Designing a minibinder for the SecDF P1 head subdomain

A glutamine in a target loop stands out at this site, offering its backbone to a binder strand, with prolines, a valine and an isoleucine nearby. The target is a SecDF P1 head subdomain domain-containing protein from Wenjunlia vitaminophila, possibly just one domain of it.

Target sequence: MALAVALAGCAGDDDRDDARTPTPKGPVALAHPLRFVPVEAVSAEPCPPGAAPPALTDDRTGGCLTPGEAGGMTVVRTEHAEAINDVTNGNGWTVRVTLVDEDAQRFADLTAKAARNPPPRNQIAIVQGDRLLSAPQVVSAITGGEVDISGGSTREQAEELARALGAPAQPSGGSPSRS

Starting binder, 76 residues: MLKILEFHFLYEGKIPVFVDVYLVSANKKDDTVRVAFRYNRDGELKRDYFDMIIPKTILEKDLIYETKKVINFIIQ

Modelled complex:
Amino acid sequence: MALAVALAGCAGDDDRDDARTPTPKGPVALAHPLRFVPVEAVSAEPCPPGAAPPALTDDRTGGCLTPGEAGGMTVVRTEHAEAINDVTNGNGWTVRVTLVDEDAQRFADLTAKAARNPPPRNQIAIVQGDRLLSAPQVVSAITGGEVDISGGSTREQAEELARALGAPAQPSGGSPSRS
Amino acid sequence: MLKILEFHFLYEGKIPVFVDVYLVSANKKDDTVRVAFRYNRDGELKRDYFDMIIPKTILEKDLIYETKKVINFIIQ
Repeated sequence: MALAVALAGCAGDDDRDDARTPTPKGPVALAHPLRFVPVEAVSAEPCPPGAAPPALTDDRTGGCLTPGEAGGMTVVRTEHAEAINDVTNGNGWTVRVTLVDEDAQRFADLTAKAARNPPPRNQIAIVQGDRLLSAPQVVSAITGGEVDISGGSTREQAEELARALGAPAQPSGGSPSRS
Repeated sequence: MLKILEFHFLYEGKIPVFVDVYLVSANKKDDTVRVAFRYNRDGELKRDYFDMIIPKTILEKDLIYETKKVINFIIQ
């Protein structure tokens, strides 16, 4: 009887093992730790030649930013990171980072403290390796565990930054299909 | 960018400063928005772009206050 033609069953073995490597999606370890550090000083002038850490060049302004020596936090893994395009900007690529719960709590505490300070100490420097990614002012605690970081001017720059912050090599849903 | 607020004030009681505030992104999980502002002083357009992360429910008067505080620090 029955023999129907179930020829539409092309099976892509899309996955993989396995009962031995159980977690398909957990926090992603970062190749370089991400730091959130209250800002101590900013200058419109470039960092002096030969300036040593902690001084950081701010590539967006050409100036120099000095993070404070205390009061920061280090993130060694993230739950998720994704490049997104805010269409209201036209060129507003953003990387949205989701912190693991423990770091989200620390970030809420950090931002609550920074929000009480006068400028520039109400800025939080976001640093990976030796590079300043962003330094937004905060005016209240950020309690939801997500941080939006400027992703550059192209999709490729934003996707590269997103991978550095925990996105998979092939992000899904970051860009709409283009054809 | 979407302009969500514009206002002006007198720096040191004398120098008019004109400010535009733009929405950059919104984060529903934190109920916050990221905004940027730029200002014009003394007829000279300043190209500075400054980010703030603010509660989505911030009152306009508080946004004006926080933005003025940053601009006053930068100008001095």

All structures here are computed, and the effects on binding are inferred from them rather than measured. Every change is made in the binder, on the running best, which is initially the starting design.

1. Q: Binder Ile75, in the helix, has no lasting target contact. What does I75A do? A: It ranks better and becomes the running best. Ala75 also stays clear of the target, while binder Tyr49 gains contact with target Arg60. Any benefit of the smaller side chain is probably indirect.

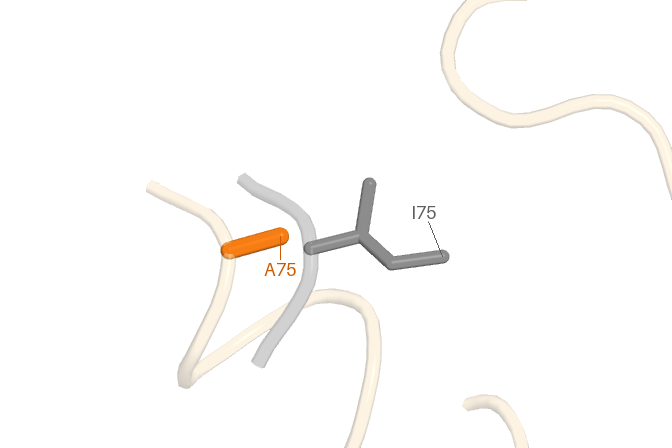
I75A is shown with no target residue close enough to draw; close-ups colour old side chains gray, new ones orange and target residues blue. Throughout, dashed lines are the polar contacts of just the one model drawn; some don't hold up in repeat predictions, and the text doesn't count them.

2. Q: Binder His8, in the first strand, lacks a steady target partner. How does H8S fare? A: It is predicted to be harmful and is dropped. Ser8 finds no partner either. Binder Arg34 gains contact with target Ser150, but Tyr49 leaves target Arg60, suggesting a subtle shift in how the binder sits.

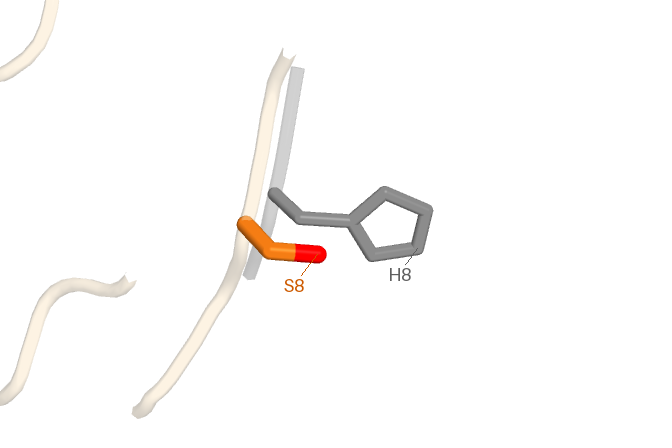
H8S is shown with no target residue within drawing range.

3. Q: On the binder's strands, Arg34 touches target Pro136 and Asp148, hydrogen-bonding to the latter's backbone; Phe50 meets target Gln123 and Gln137; and Ile54 rests on target Val139. What follows from R34K, F50H and I54Y together? A: The variant ranks far worse and is discarded. No reliable complex is predicted. Shorter reach at 34, polarity at 50 or bulk at 54 could each be responsible.

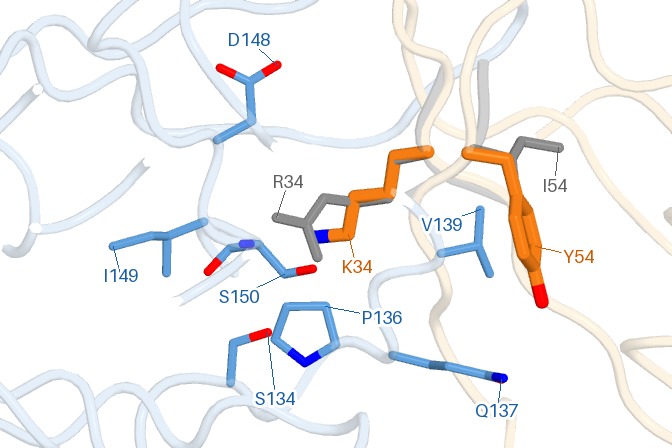
R34K and I54Y are overlaid on the earlier pose, near target Pro136, Val139 and Asp148.

4. Q: Binder Tyr49, in the fourth strand, lies against target Arg60. What happens with Y49F? A: It is predicted to be harmless, ranking about the same, and the running best stays. Phe49 has no steady target contact. Binder Lys29 gains a hydrogen bond to the backbone of target Gly144, while Asp30 loses one to target Thr143 and nears the like-charged Glu146. The hydroxyl seems dispensable.

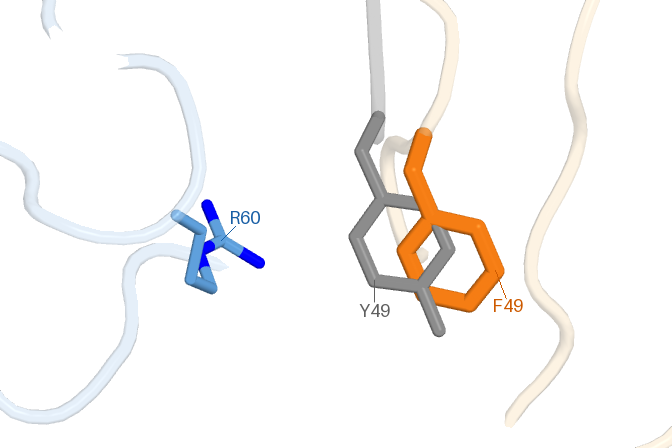
Y49F is shown beside target Arg60.

5. Q: Binder Glu66, in the helix, leans on target Val139. What is the effect of E66K? A: The prediction is that it is very harmful, so Glu66 stays. The model cannot place this variant with confidence. Contact with a valine hardly explains a charge preference; perhaps the new lysine repels the binder's own Lys69, one turn away.

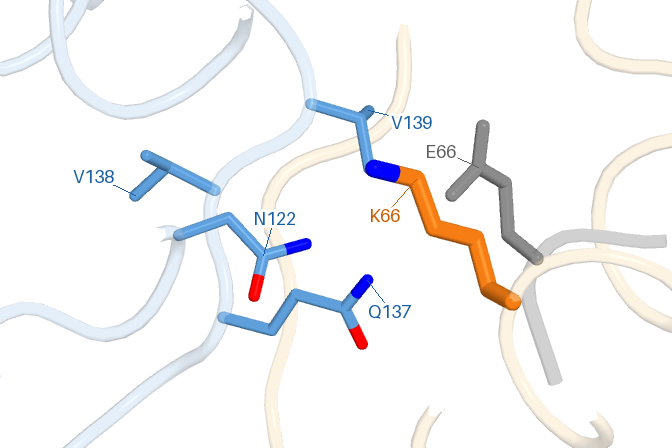
E66K is overlaid on the earlier pose, near target Asn122, Gln137 and Val139.

6. Q: Binder Phe50 touches target Gln123 and Gln137. Ile53, in the same strand, contacts target Pro136 and Ile142 and pairs backbones with Gln137, while helix residue Phe73 covers target Val42, Pro119 and Pro120. How do F50H, I53T and F73Y fare together? A: They rank far worse and are not kept. The binding pose becomes uncertain. Each adds polarity to a nonpolar side chain at the interface, a plausible cost, though none is tested alone.

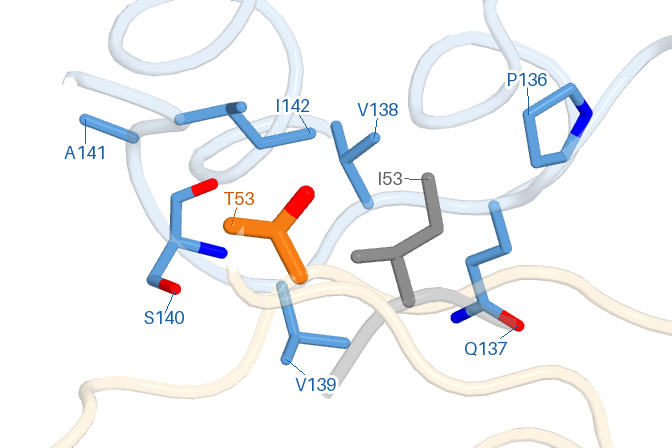
I53T is overlaid on the earlier pose, near target Pro136, Gln137 and Ile142.

7. Q: Binder Ile53 sits against target Pro136 and Ile142, its backbone bonded to Gln137. What does I53K do by itself? A: It is predicted to be severely harmful and is rejected. No dependable pose emerges. Lysine probably brings an unpaired charge into a greasy patch that isoleucine fits well.

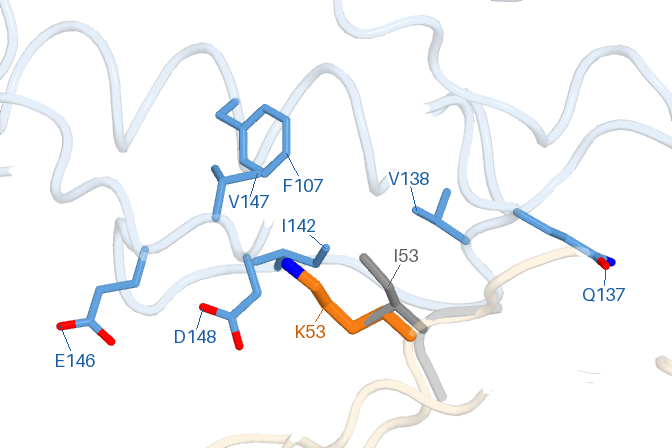
I53K is overlaid on the earlier pose, near target Phe107, Val138 and Ile142.

8. Q: Binder loop residue Asn27 hydrogen-bonds to target Glu146, Ile53 contacts target Pro136, Gln137 and Ile142, and Phe73 covers target Val42, Pro119 and Pro120. What comes of N27Y, I53V and F73W? A: The combination ranks far worse, leaving the running best in place. Its position on the target is unresolved. Valine may underfill its patch, or either larger ring may crowd the interface; these effects cannot be separated.

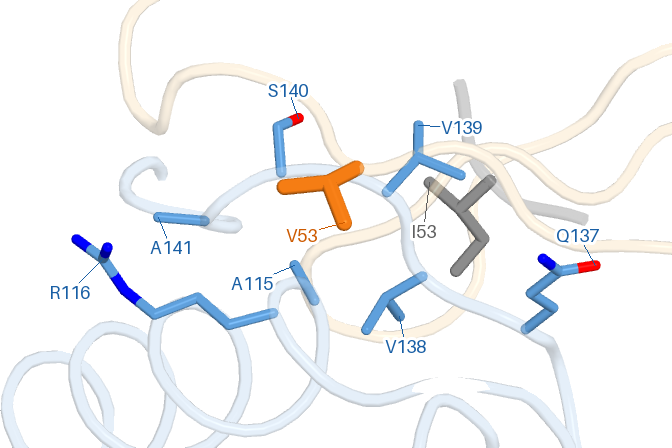
I53V is overlaid on the earlier pose, near target Gln137, Val138 and Val139.

9. Q: In the binder's fourth strand, Tyr49 touches target Arg60; Asp51 forms a salt bridge with Arg60, contacts Pro136 and pairs backbones with Gln137; and Met52 lies against Gln137. How do Y49D, D51F and M52Q rank? A: They rank far worse and are set aside. No trustworthy arrangement is found. Removing the salt-bridging aspartate or unsettling the paired strand might explain this, but no single change can be blamed.

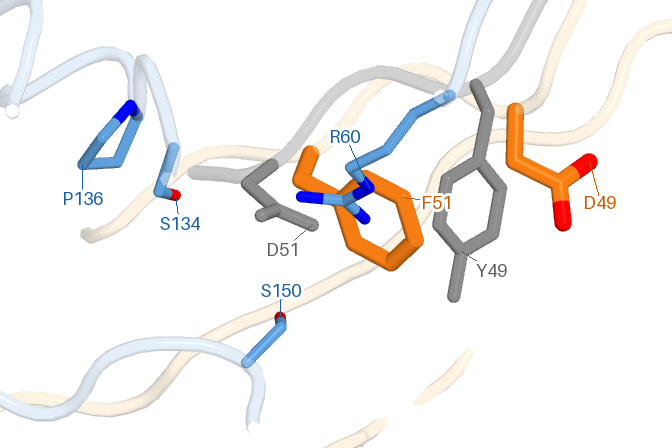
D51F and Y49D are overlaid on the earlier pose, near target Arg60 and Pro136.

10. Q: Binder Thr67, in the helix, makes no steady target contact. What does T67I do? A: It is predicted to be very helpful and joins I75A in the running best. Ile67 does not engage the target either. Binder Pro55 gains contact with target Ser140, Asp30 trades a hydrogen bond to the backbone of target Thr143 for one to Gly145, and Tyr49 no longer rests against Arg60. Isoleucine may pack better within the binder, steadying the helix.

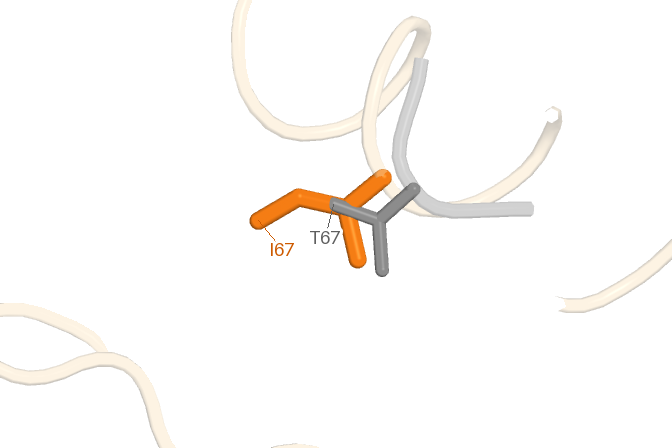
T67I is shown with no target residue near enough to appear.

11. Q: Binder loop residue Lys29 lies against target Gly144 and Glu146. How does K29L fare? A: It ranks far worse, so lysine stays. Leu29 only grazes those residues. Binder Asn27 loses its hydrogen bond to target Asp148, and Asp30 loses its hold on target Ile142 and Gly145. A positive, flexible side chain likely suits this acidic edge better.

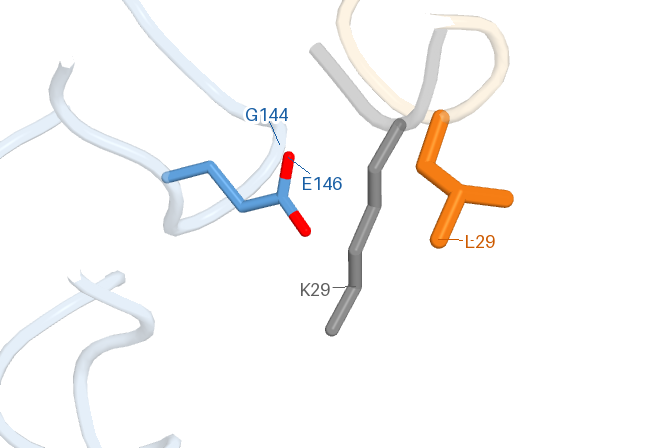
K29L is shown beside target Gly144 and Glu146.

12. Q: Binder Asn40, in the third strand, has no persistent target contact. What follows from N40R? A: The change is predicted to be very harmful and is not carried forward. Arg40 gains no partner. Binder Asp48 meets target Arg60 and Pro55 meets Val139, but Asn27 and Asp30 lose the same contacts as in trial 11. The contacts do not reveal how this change reaches them.

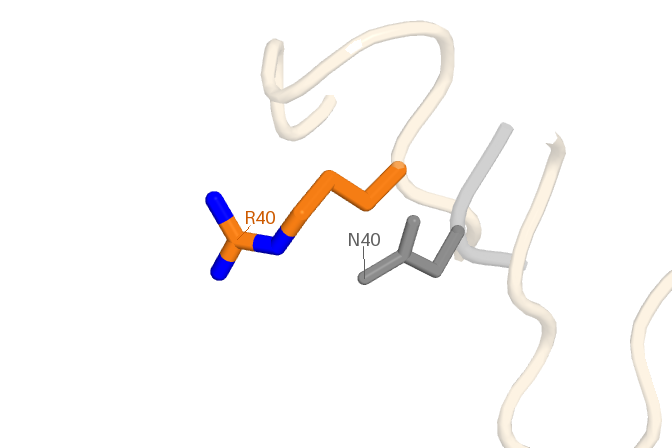
N40R is shown without target residues, none being close enough.

13. Q: Binder loop residue Leu2 brushes target Thr88, while Phe9 in the first strand and Ile64 in the helix have no steady target contact. What do L2E, F9Y and I64K do together? A: They rank worse and are dropped. Glu2 skims target Val87, and Tyr9 and Lys64 remain unengaged. Binder Ile58 gains contact with target Val139, but the same Asn27 and Asp30 contacts disappear. The added polarity may disturb the binder's own packing.

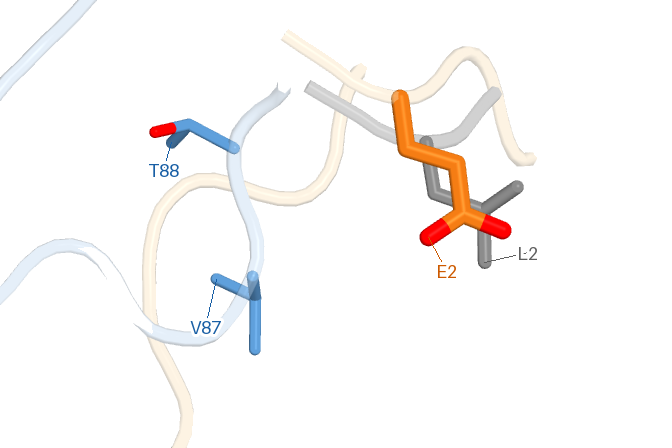
L2E is shown near target Val87 and Thr88.

14. Q: Binder Tyr49 now makes a backbone hydrogen bond to target Arg60. What is the effect of Y49Q? A: It is predicted to be harmful, so tyrosine remains. Gln49 keeps that bond, and binder Ile53 gains contact with target Val138. Since phenylalanine is tolerated in trial 4, the aromatic ring may matter, perhaps by supporting the strand.

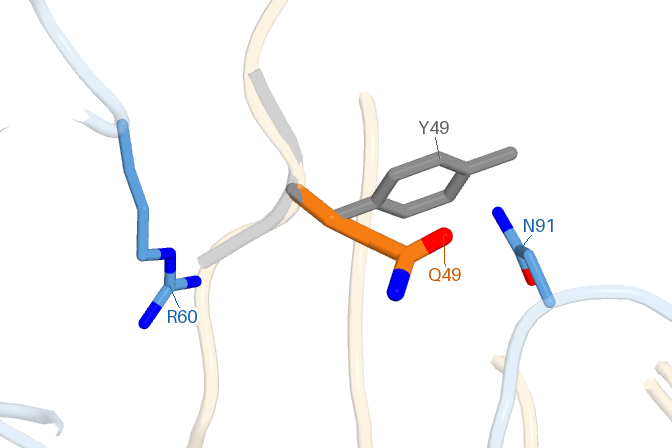
Y49Q is shown near target Arg60 and Asn91.

15. Q: Binder Leu2 brushes target Thr88. In the third strand, Asp30 touches target Ile142, Gly144 and Glu146 and hydrogen-bonds to the backbone from Gly144 to Glu146, while Asp31 has no steady partner. How do L2K, D30N and D31Y fare? A: They rank far better and become the running best. Lys2 and Tyr31 have no lasting target contact, and Asn30 only grazes target Ile142 and Thr143. Binder Ser25 settles against target Thr94 and Asp148, Asn27 shifts its hydrogen bond to the backbone of Glu146, and Lys29 leaves Gly144 and Glu146. Less negative charge near an acidic edge may help, though no change earns individual credit.

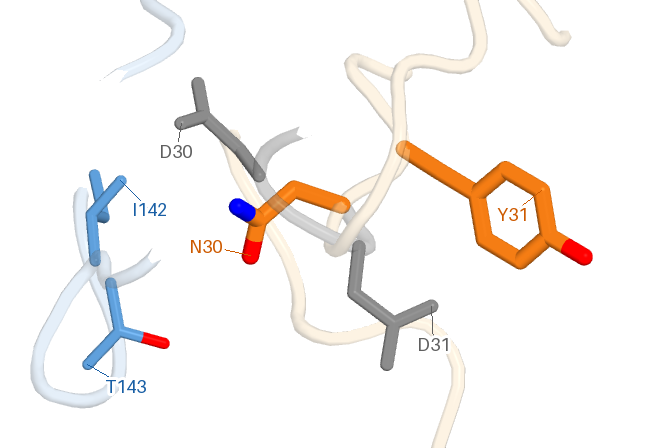
D30N and D31Y are shown near target Ile142 and Thr143, with the old binder overlaid on the new pose.

The best design overall carries L2K, D30N, D31Y, T67I and I75A. It ranks far better than the start, and its predicted interface is confident.

Final sequence: MKKILEFHFLYEGKIPVFVDVYLVSANKKNYTVRVAFRYNRDGELKRDYFDMIIPKTILEKDLIYEIKKVINFIAQ

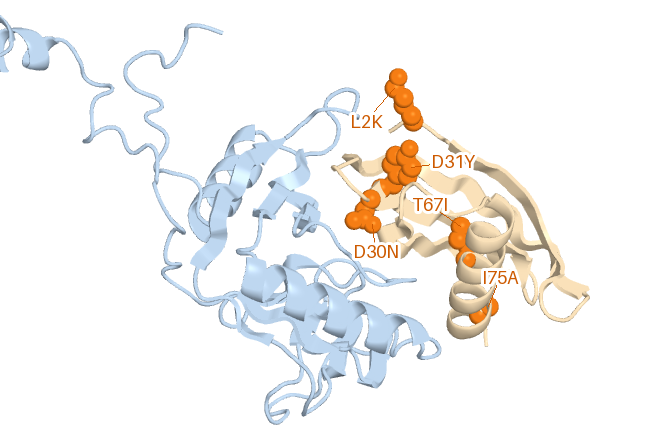
The final complex shows the target in pale blue, the binder in pale orange and side chains differing from the start as orange spheres.

The predictions favor a binder strand that pairs backbones with target Gln137 through positions 51 and 53, with a hydrophobic Ile53 against target Pro136 and Ile142. Binder Phe50, Met52 and Val70 flank Gln137, Ile54 and Glu66 meet target Val139, and Phe73 covers target Val42, Pro119 and Pro120. Near target Arg60, the models favor an aromatic residue at 49, with Asp48 supplying a salt bridge.

At the acidic edge, small polar Ser25 and Asn27 hydrogen-bond to target Asp148, Asn27 and Lys28 to Glu146, and the backbone of Ala26 to Arg96. Fewer acidic binder residues nearby may help. Away from the target, the predictions favor isoleucine at 67 and alanine at 75. They disfavor lysine at 53 or 66, leucine at 29, arginine at 40, glutamine at 49 and serine at 8, and every combination tried that alters the paired strand ranks far worse.